The target is a 2Fe-2S ferredoxin from Roseobacteraceae.

Target sequence: MPLIKFVEADGKETEAEVSVGGTVMQAAIDVGVAGIIAECGGSCACGTCHCYIDAPWREKLTPARDNEVGMLEFVIDPATESRLSCQLTVDESMDGMIVRVPDTQT

Starting antibody Fv, numbered sequentially along each chain: VH: QITLKESGPTLVKPTQTLTLTCTFSGFSLSDDMIVISWIRQPPGKALEWLASILSEKLKANNPSLKSRLTVTKDTSKNQVVLTMTNMDPVDTATYYCARRELDEDQEIPDHIWGQGTLVTVSS VL: DIQMTQSPSSLSTSVGDRVTITCRASQDIYYYAAWYQQKPGKAPKLLIYAADNLESGVASRFSGSGSGTDFTFTISSLQPEDVATYFCQQYYVRPRTFGQGTKLEIK

Modelled complex:
């Protein structure tokens, strides 16, 4: 199973094993990552699952779909590396992927 | 037919607060998937995005102007209101409101625009 | 902010000619580029979105191409009614930013 590493704004690191087909958001919730709030439960309607995916991992991801790009307009501290973790479906290529958690979602 | 219309003062003195209203017909603003944006264009210059609103909790302001801008939505009146503080002559521009929809399959950028209103900031 | 650098700033050509306008983004915006037409005293009109998708009701002589940072807008055969200012927009990352425009005139 792929391992995802969450890095919170204070530097705290948490690893999660995720079944292929699971989401990065659910993995964060399951291991108790505080900075992933997910108010809407992953329906891509609230922006509180915002995270950052840096190179080289960003280039390996399926590009954000239009609804994700539209919702990212409303997240806190958006950047070109911004993604919604509820929209990141885990595959084998993501083993070891680093997910940076923003300081705030509100 | 969907239409948007900007209204408000056409002349504002420096330091005053500008309040512009975008009034809609042909759709209900209570639809959670409709984004309303404010965009301005100084005479002979590029368009500049100011702010967008999807809901009370989902708003975005241009960071270069964020302390000056407030955008609010009044669904009962089918209106979106822009407030811009501390107006300056460089803020002289045509102000537009525009609409787009959040769509699962394909986002189309602002494609329905009001006619715009020229706001002159002068002593 | 992502800058959209548009070229040329103005263009004068003949009816029936092929017109090409380019736009370069300062960062990768994937396919999130749009092209607008604006006539004097009028609101912008969306022509092209997602780099190459024609908006409903827009004439087929208009087209777009490109991805990443380099985008091209083409009028295959210039018509008199196409005299306007054309500009690109990125809508990938906030703030949404526009090119400065290309003023298109007929000789």

All structures and changes in binding described here are computed predictions, not measurements.

## Candidate 1: heavy-chain S52E

The heavy-chain S52E variant probably binds far less strongly than its parent, the starting design. In the parent, S52 of CDR-H2 hydrogen-bonds to target E73 and lies against target F74. The variant cannot be placed reliably on the target, so its contacts are unknown. A plausible explanation is that glutamate brings a negative charge beside target E73, replacing a hydrogen bond with repulsion. The mutation is dropped.

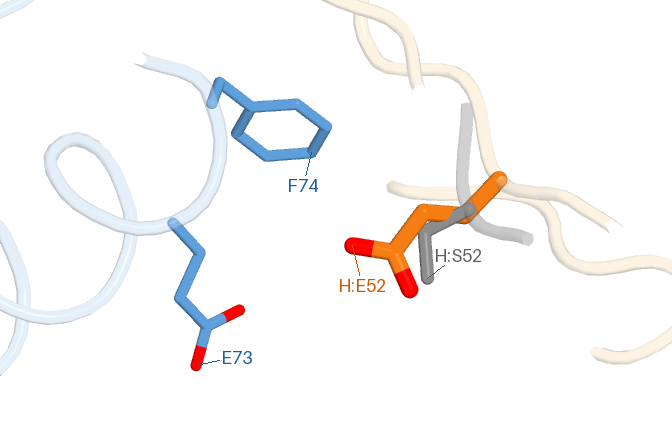
Heavy-chain S52E, with the old side chain in gray, the new one in orange, and target E73 and F74 in blue. Each close-up shows one of several predicted models, with close polar atoms joined by dashes; the text counts only contacts that most of the models share.

## Candidate 2: light-chain Y31A

For the light-chain Y31A variant, binding probably remains about the same. Y31 in CDR-L1 hydrogen-bonds to target D66, whereas alanine makes no lasting contact. Neighboring light-chain Y32 gains packing against the same aspartate, which may offset the loss. The parent keeps Y31.

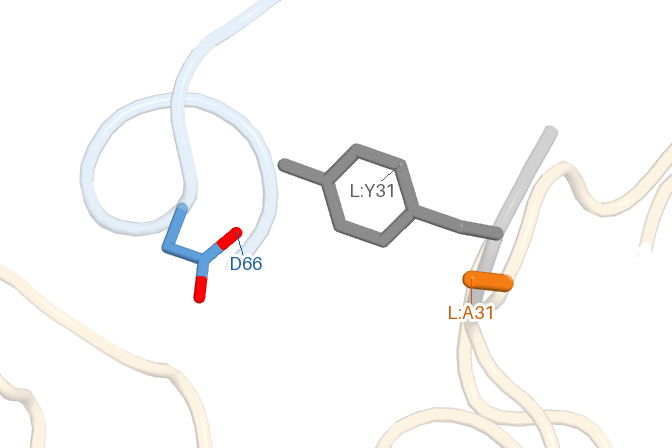
Light-chain Y31A beside target D66.

## Candidate 3: heavy-chain K59Y

Predicted affinity following heavy-chain K59Y is essentially unchanged. Lysine and tyrosine at this CDR-H2 position both only graze target F74, so the ring seems to add little. Elsewhere, light-chain Y30 and Y32 gain packing against target P63 and D66, respectively, while heavy-chain L58 loses touch with target M71. The parent stands.

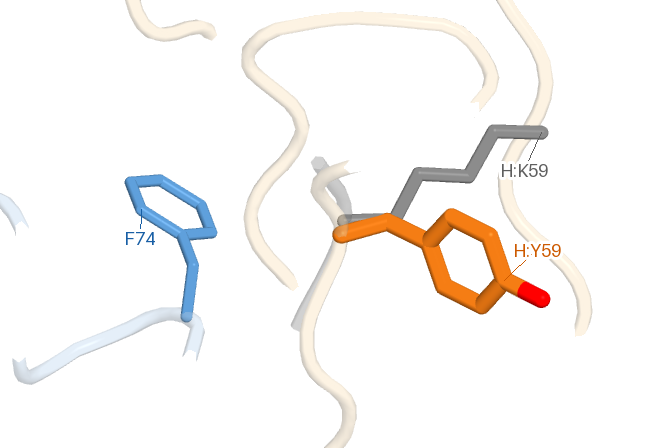
Heavy-chain K59Y near target F74.

## Candidate 4: heavy-chain D105F

If the binder acquires heavy-chain D105F, the complex is expected to be about as stable as before. This CDR-H3 residue scarcely reaches target D66 as either aspartate or phenylalanine. It is probably too peripheral for the lost charge or added hydrophobic surface to matter, and D105 stays.

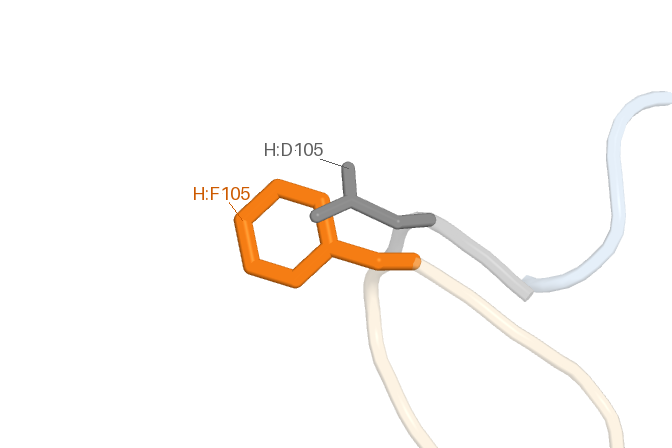
Heavy-chain D105F, with no target residue close enough to be drawn.

## Candidate 5: heavy-chain L54V

Should heavy-chain L54V be adopted, the target is predicted to be held about equally tightly. L54 in CDR-H2 rests against target F74, and valine preserves that contact, suggesting that either aliphatic side chain can cover this part of the ring. Light-chain Y30 also gains contact with target P63, without evident benefit. The parent is retained.

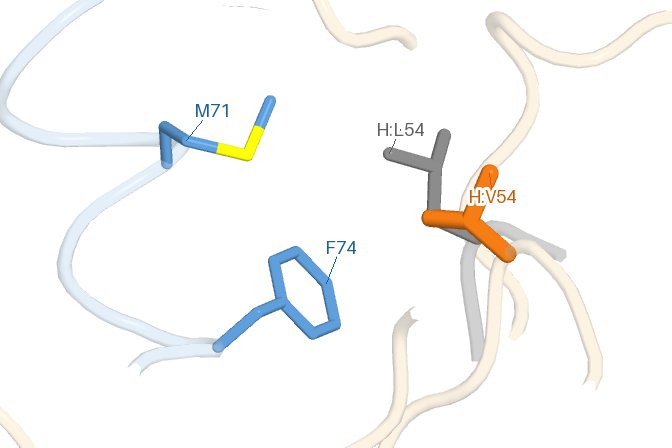
Heavy-chain L54V with target M71 and F74.

## Candidate 6: heavy-chain E107Y

With heavy-chain E107Y, the binder is expected to bind far more tightly. E107 in CDR-H3 touches only target D66, through packing and a backbone hydrogen bond. Tyrosine keeps both, extends along the target helix over V69 and G70, and hydrogen-bonds to target E73. Light-chain Y30 also gains packing against target P63, as do light-chain Y31 and Y32 against target D66.

The likely advantage is that the ring covers helix surface left open by glycine while the hydroxyl reaches a carboxylate. Removing a negative charge near acidic target residues may help too. This candidate becomes the parent.

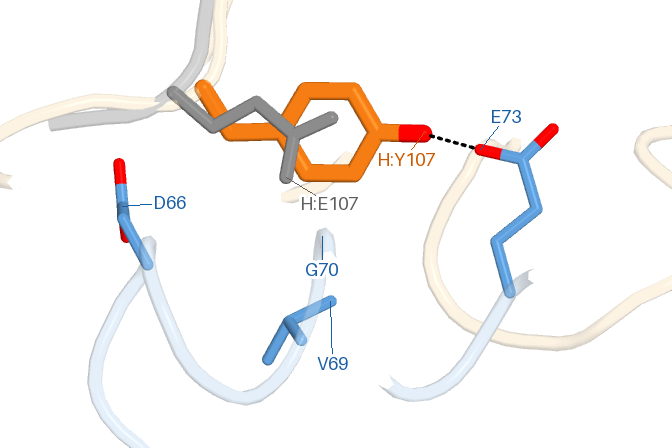
Heavy-chain E107Y with target D66, V69, G70 and E73.

## Candidate 7: heavy-chain S52N

The heavy-chain S52N variant probably binds about as strongly as the new parent. Like serine, asparagine hydrogen-bonds to target E73 and contacts target F74. It adds packing against E73, while light-chain Y30 loses its contact with target P63. Since a somewhat larger neutral side chain fits, the penalty for glutamate here probably reflects its charge, its greater length, or both. S52 is retained.

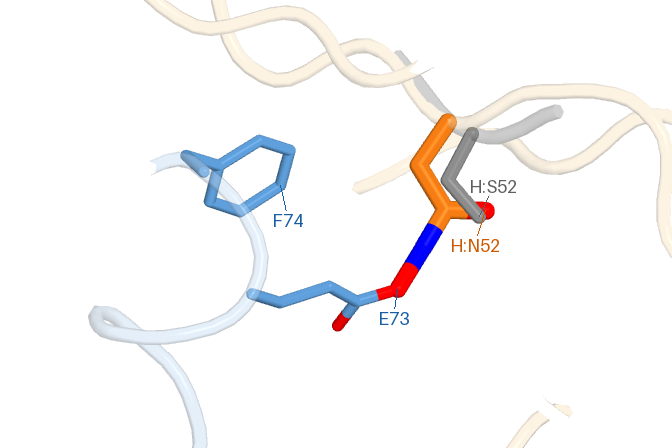
Heavy-chain S52N beside target E73 and F74.

## Candidate 8: heavy-chain L102Q

For the heavy-chain L102Q variant, binding to the target probably improves. L102 in CDR-H3 contacts only target G70. Glutamine maintains that contact, reaches target M71 and forms a hydrogen bond to the backbone of target N67. It seems to suit this stretch of helix because its methylene groups can pack while its amide supplies a polar interaction unavailable to leucine. The mutation joins E107Y in the parent.

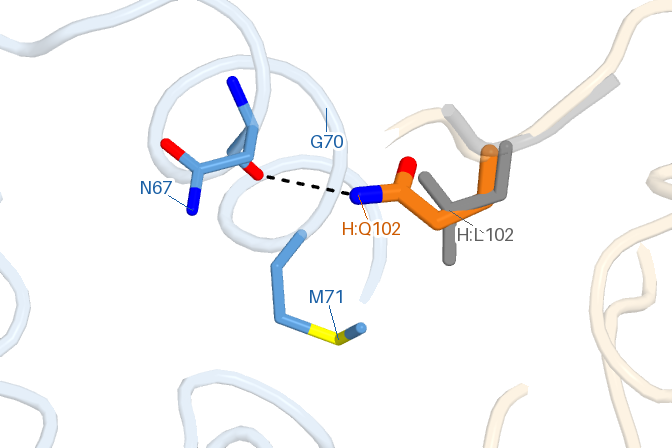
Heavy-chain L102Q with target N67, G70 and M71.

## Candidate 9: heavy-chain Y107G

Computed affinity following heavy-chain Y107G turns out lower. Glycine retains the backbone hydrogen bond to target D66, but gives up the tyrosine's packing against target D66, V69 and G70 and its hydrogen bond to target E73. Light-chain Y31 also loses packing against target D66, and new hydrogen bonds from light-chain Y32 to the target backbone at A64 and D66 apparently do not compensate.

Glycine is also uncharged, so the comparison suggests that tyrosine contributes through its own contacts, beyond removing the original glutamate's charge. The parent keeps Y107.

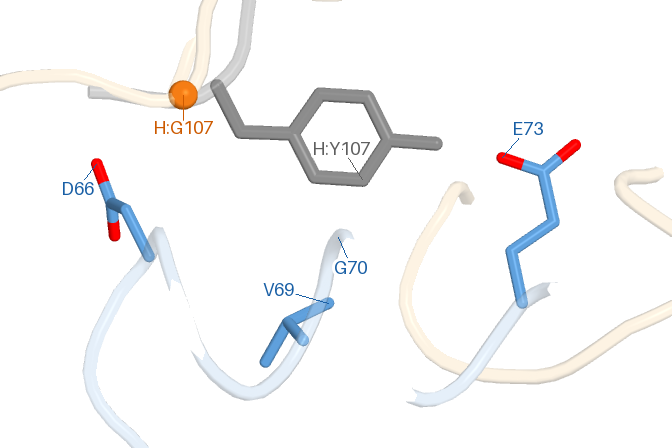
Heavy-chain Y107G with target D66, V69, G70 and E73.

## Candidate 10: light-chain Y92F

Assuming the binder acquires light-chain Y92F, the modelled complex is about as stable as before. Y92 in CDR-L3 lies against target V69; phenylalanine does the same and also meets target T80. The ring appears sufficient for this nonpolar contact, with the hydroxyl dispensable. The mutation is not carried forward.

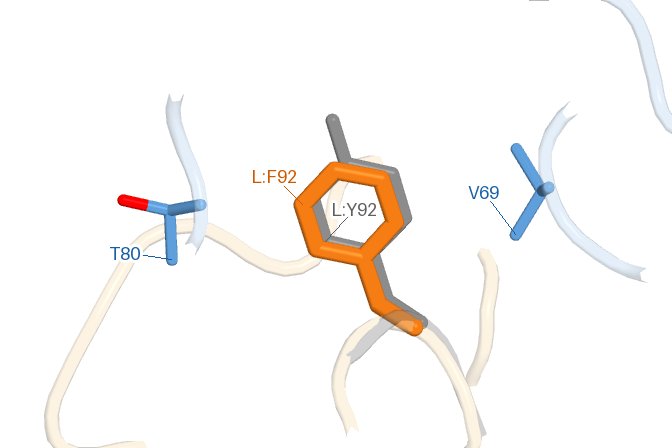
Light-chain Y92F with target V69 and T80.

## Candidate 11: heavy-chain E104D

Should heavy-chain E104D be adopted, the predicted hold on the target stays much the same. E104 in CDR-H3 only brushes target R65 and N67, and the shorter aspartate brushes N67 alone. With the charge conserved, there is probably little to gain or lose at this fringe position. The parent is unchanged.

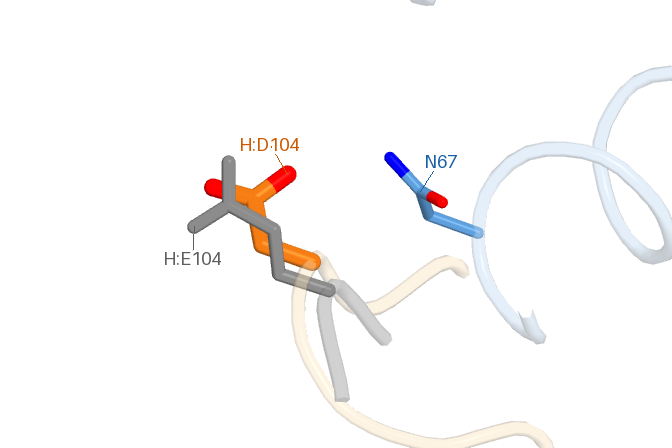
Heavy-chain E104D near target N67.

## Candidate 12: light-chain R94A

With light-chain R94A, the binder is expected to bind more tightly. R94 in CDR-L3 hydrogen-bonds to the target backbone at E73 and V75 and lies against target E73 and P78. Alanine keeps only the packing against E73. Meanwhile, heavy-chain L58 gains contact with target C46, and heavy-chain A60 with target E73.

The contacts lost at position 94 do not explain the improvement. One possibility is that removing a long, flexible side chain lets CDR-H2 settle closer to the target. This candidate becomes the parent.

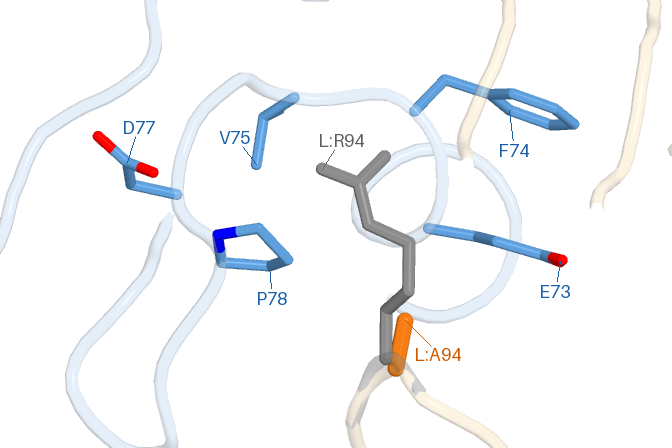
Light-chain R94A with target E73, F74, V75, D77 and P78.

## Candidate 13: heavy-chain D103T

The heavy-chain D103T variant probably binds about as strongly as the parent. Aspartate and threonine at this CDR-H3 position both make only glancing contact with target N67, which may be why removing the charge has little effect. D103 stays.

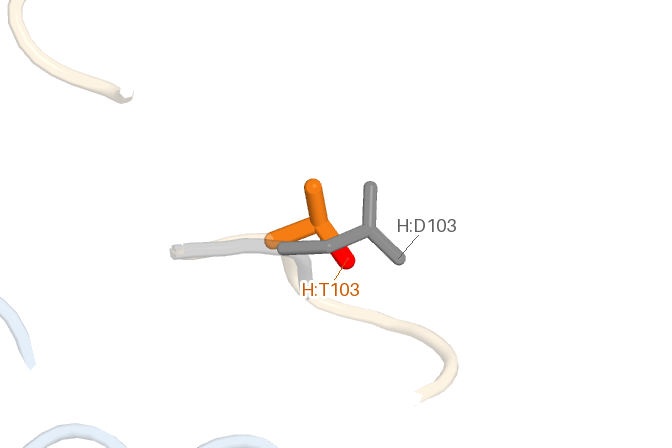
Heavy-chain D103T, with no target residue near enough to be shown.

## Candidate 14: light-chain Q27G

For the light-chain Q27G variant, binding probably persists largely unchanged. Q27 in CDR-L1 has a marginal contact with target T80, and glycine has no consistent contact at all. The glutamine side chain thus appears to contribute little. The parent is kept.

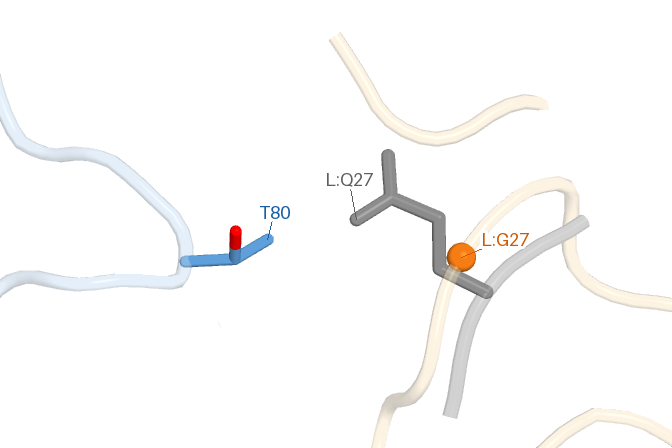
Light-chain Q27G near target T80.

## Candidate 15: heavy-chain I53V

Predicted affinity following heavy-chain I53V is about the same. Both isoleucine and valine merely skim target F74, which the flanking CDR-H2 residues S52 and L54 engage directly. Trimming this side chain probably leaves that arrangement intact. The mutation is not adopted.

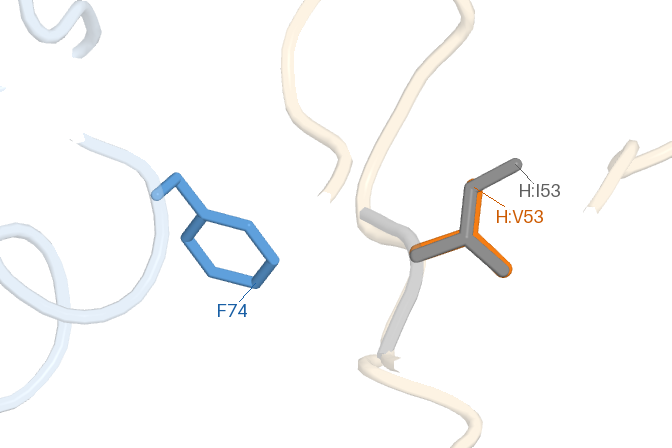
Heavy-chain I53V near target F74.

## The resulting design

The best design overall is candidate 12, which carries heavy-chain E107Y and L102Q together with light-chain R94A. It is predicted to bind far more strongly than the starting design, and its interface is modelled with confidence.

Final sequence: VH: QITLKESGPTLVKPTQTLTLTCTFSGFSLSDDMIVISWIRQPPGKALEWLASILSEKLKANNPSLKSRLTVTKDTSKNQVVLTMTNMDPVDTATYYCARREQDEDQYIPDHIWGQGTLVTVSS VL: DIQMTQSPSSLSTSVGDRVTITCRASQDIYYYAAWYQQKPGKAPKLLIYAADNLESGVASRFSGSGSGTDFTFTISSLQPEDVATYFCQQYYVAPRTFGQGTKLEIK

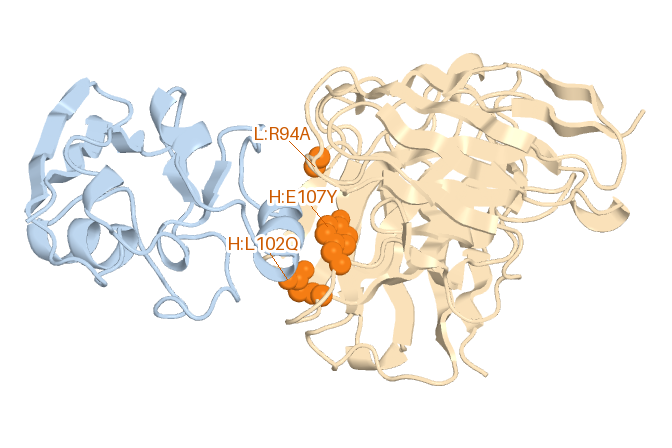
The whole final complex, with the target in pale blue, the binder in pale orange and the side chains that differ from the start as orange spheres.

## What the target wants from a binder

The predictions favor a binder that covers the target's helical stretch from D66 to F74 and offers hydrogen-bond donors to its acidic side chains. In CDR-H3, this means side chains that combine packing with a polar tip. Tyrosine at heavy-chain 107, spanning target D66 to E73, is preferred to glutamate or glycine. Glutamine at heavy-chain 102, reaching the backbone of target N67, is preferred to leucine.

Target E73 also forms salt bridges with heavy-chain R100 and light-chain R96, neither of which is varied here, and a hydrogen bond with heavy-chain 52, where neutral serine or asparagine serves. Target F74 is met by the aliphatic heavy-chain residues V35, L54, L58 and A60, with valine tolerated at 54. Light-chain tyrosines 30, 31, 32 and 92 cover target P63, D66 and V69, although the ring of Y31 and the hydroxyl of Y92 each appear dispensable. At light-chain 94, small alanine is favored over arginine despite making fewer contacts.

The predictions argue against glutamate at heavy-chain 52 or 107, close to the target's acidic residues, and against removing the ring at 107. They show little response to the mutations tried at the margins of the interface: heavy-chain 53, 59 and 103 to 105, and light-chain 27.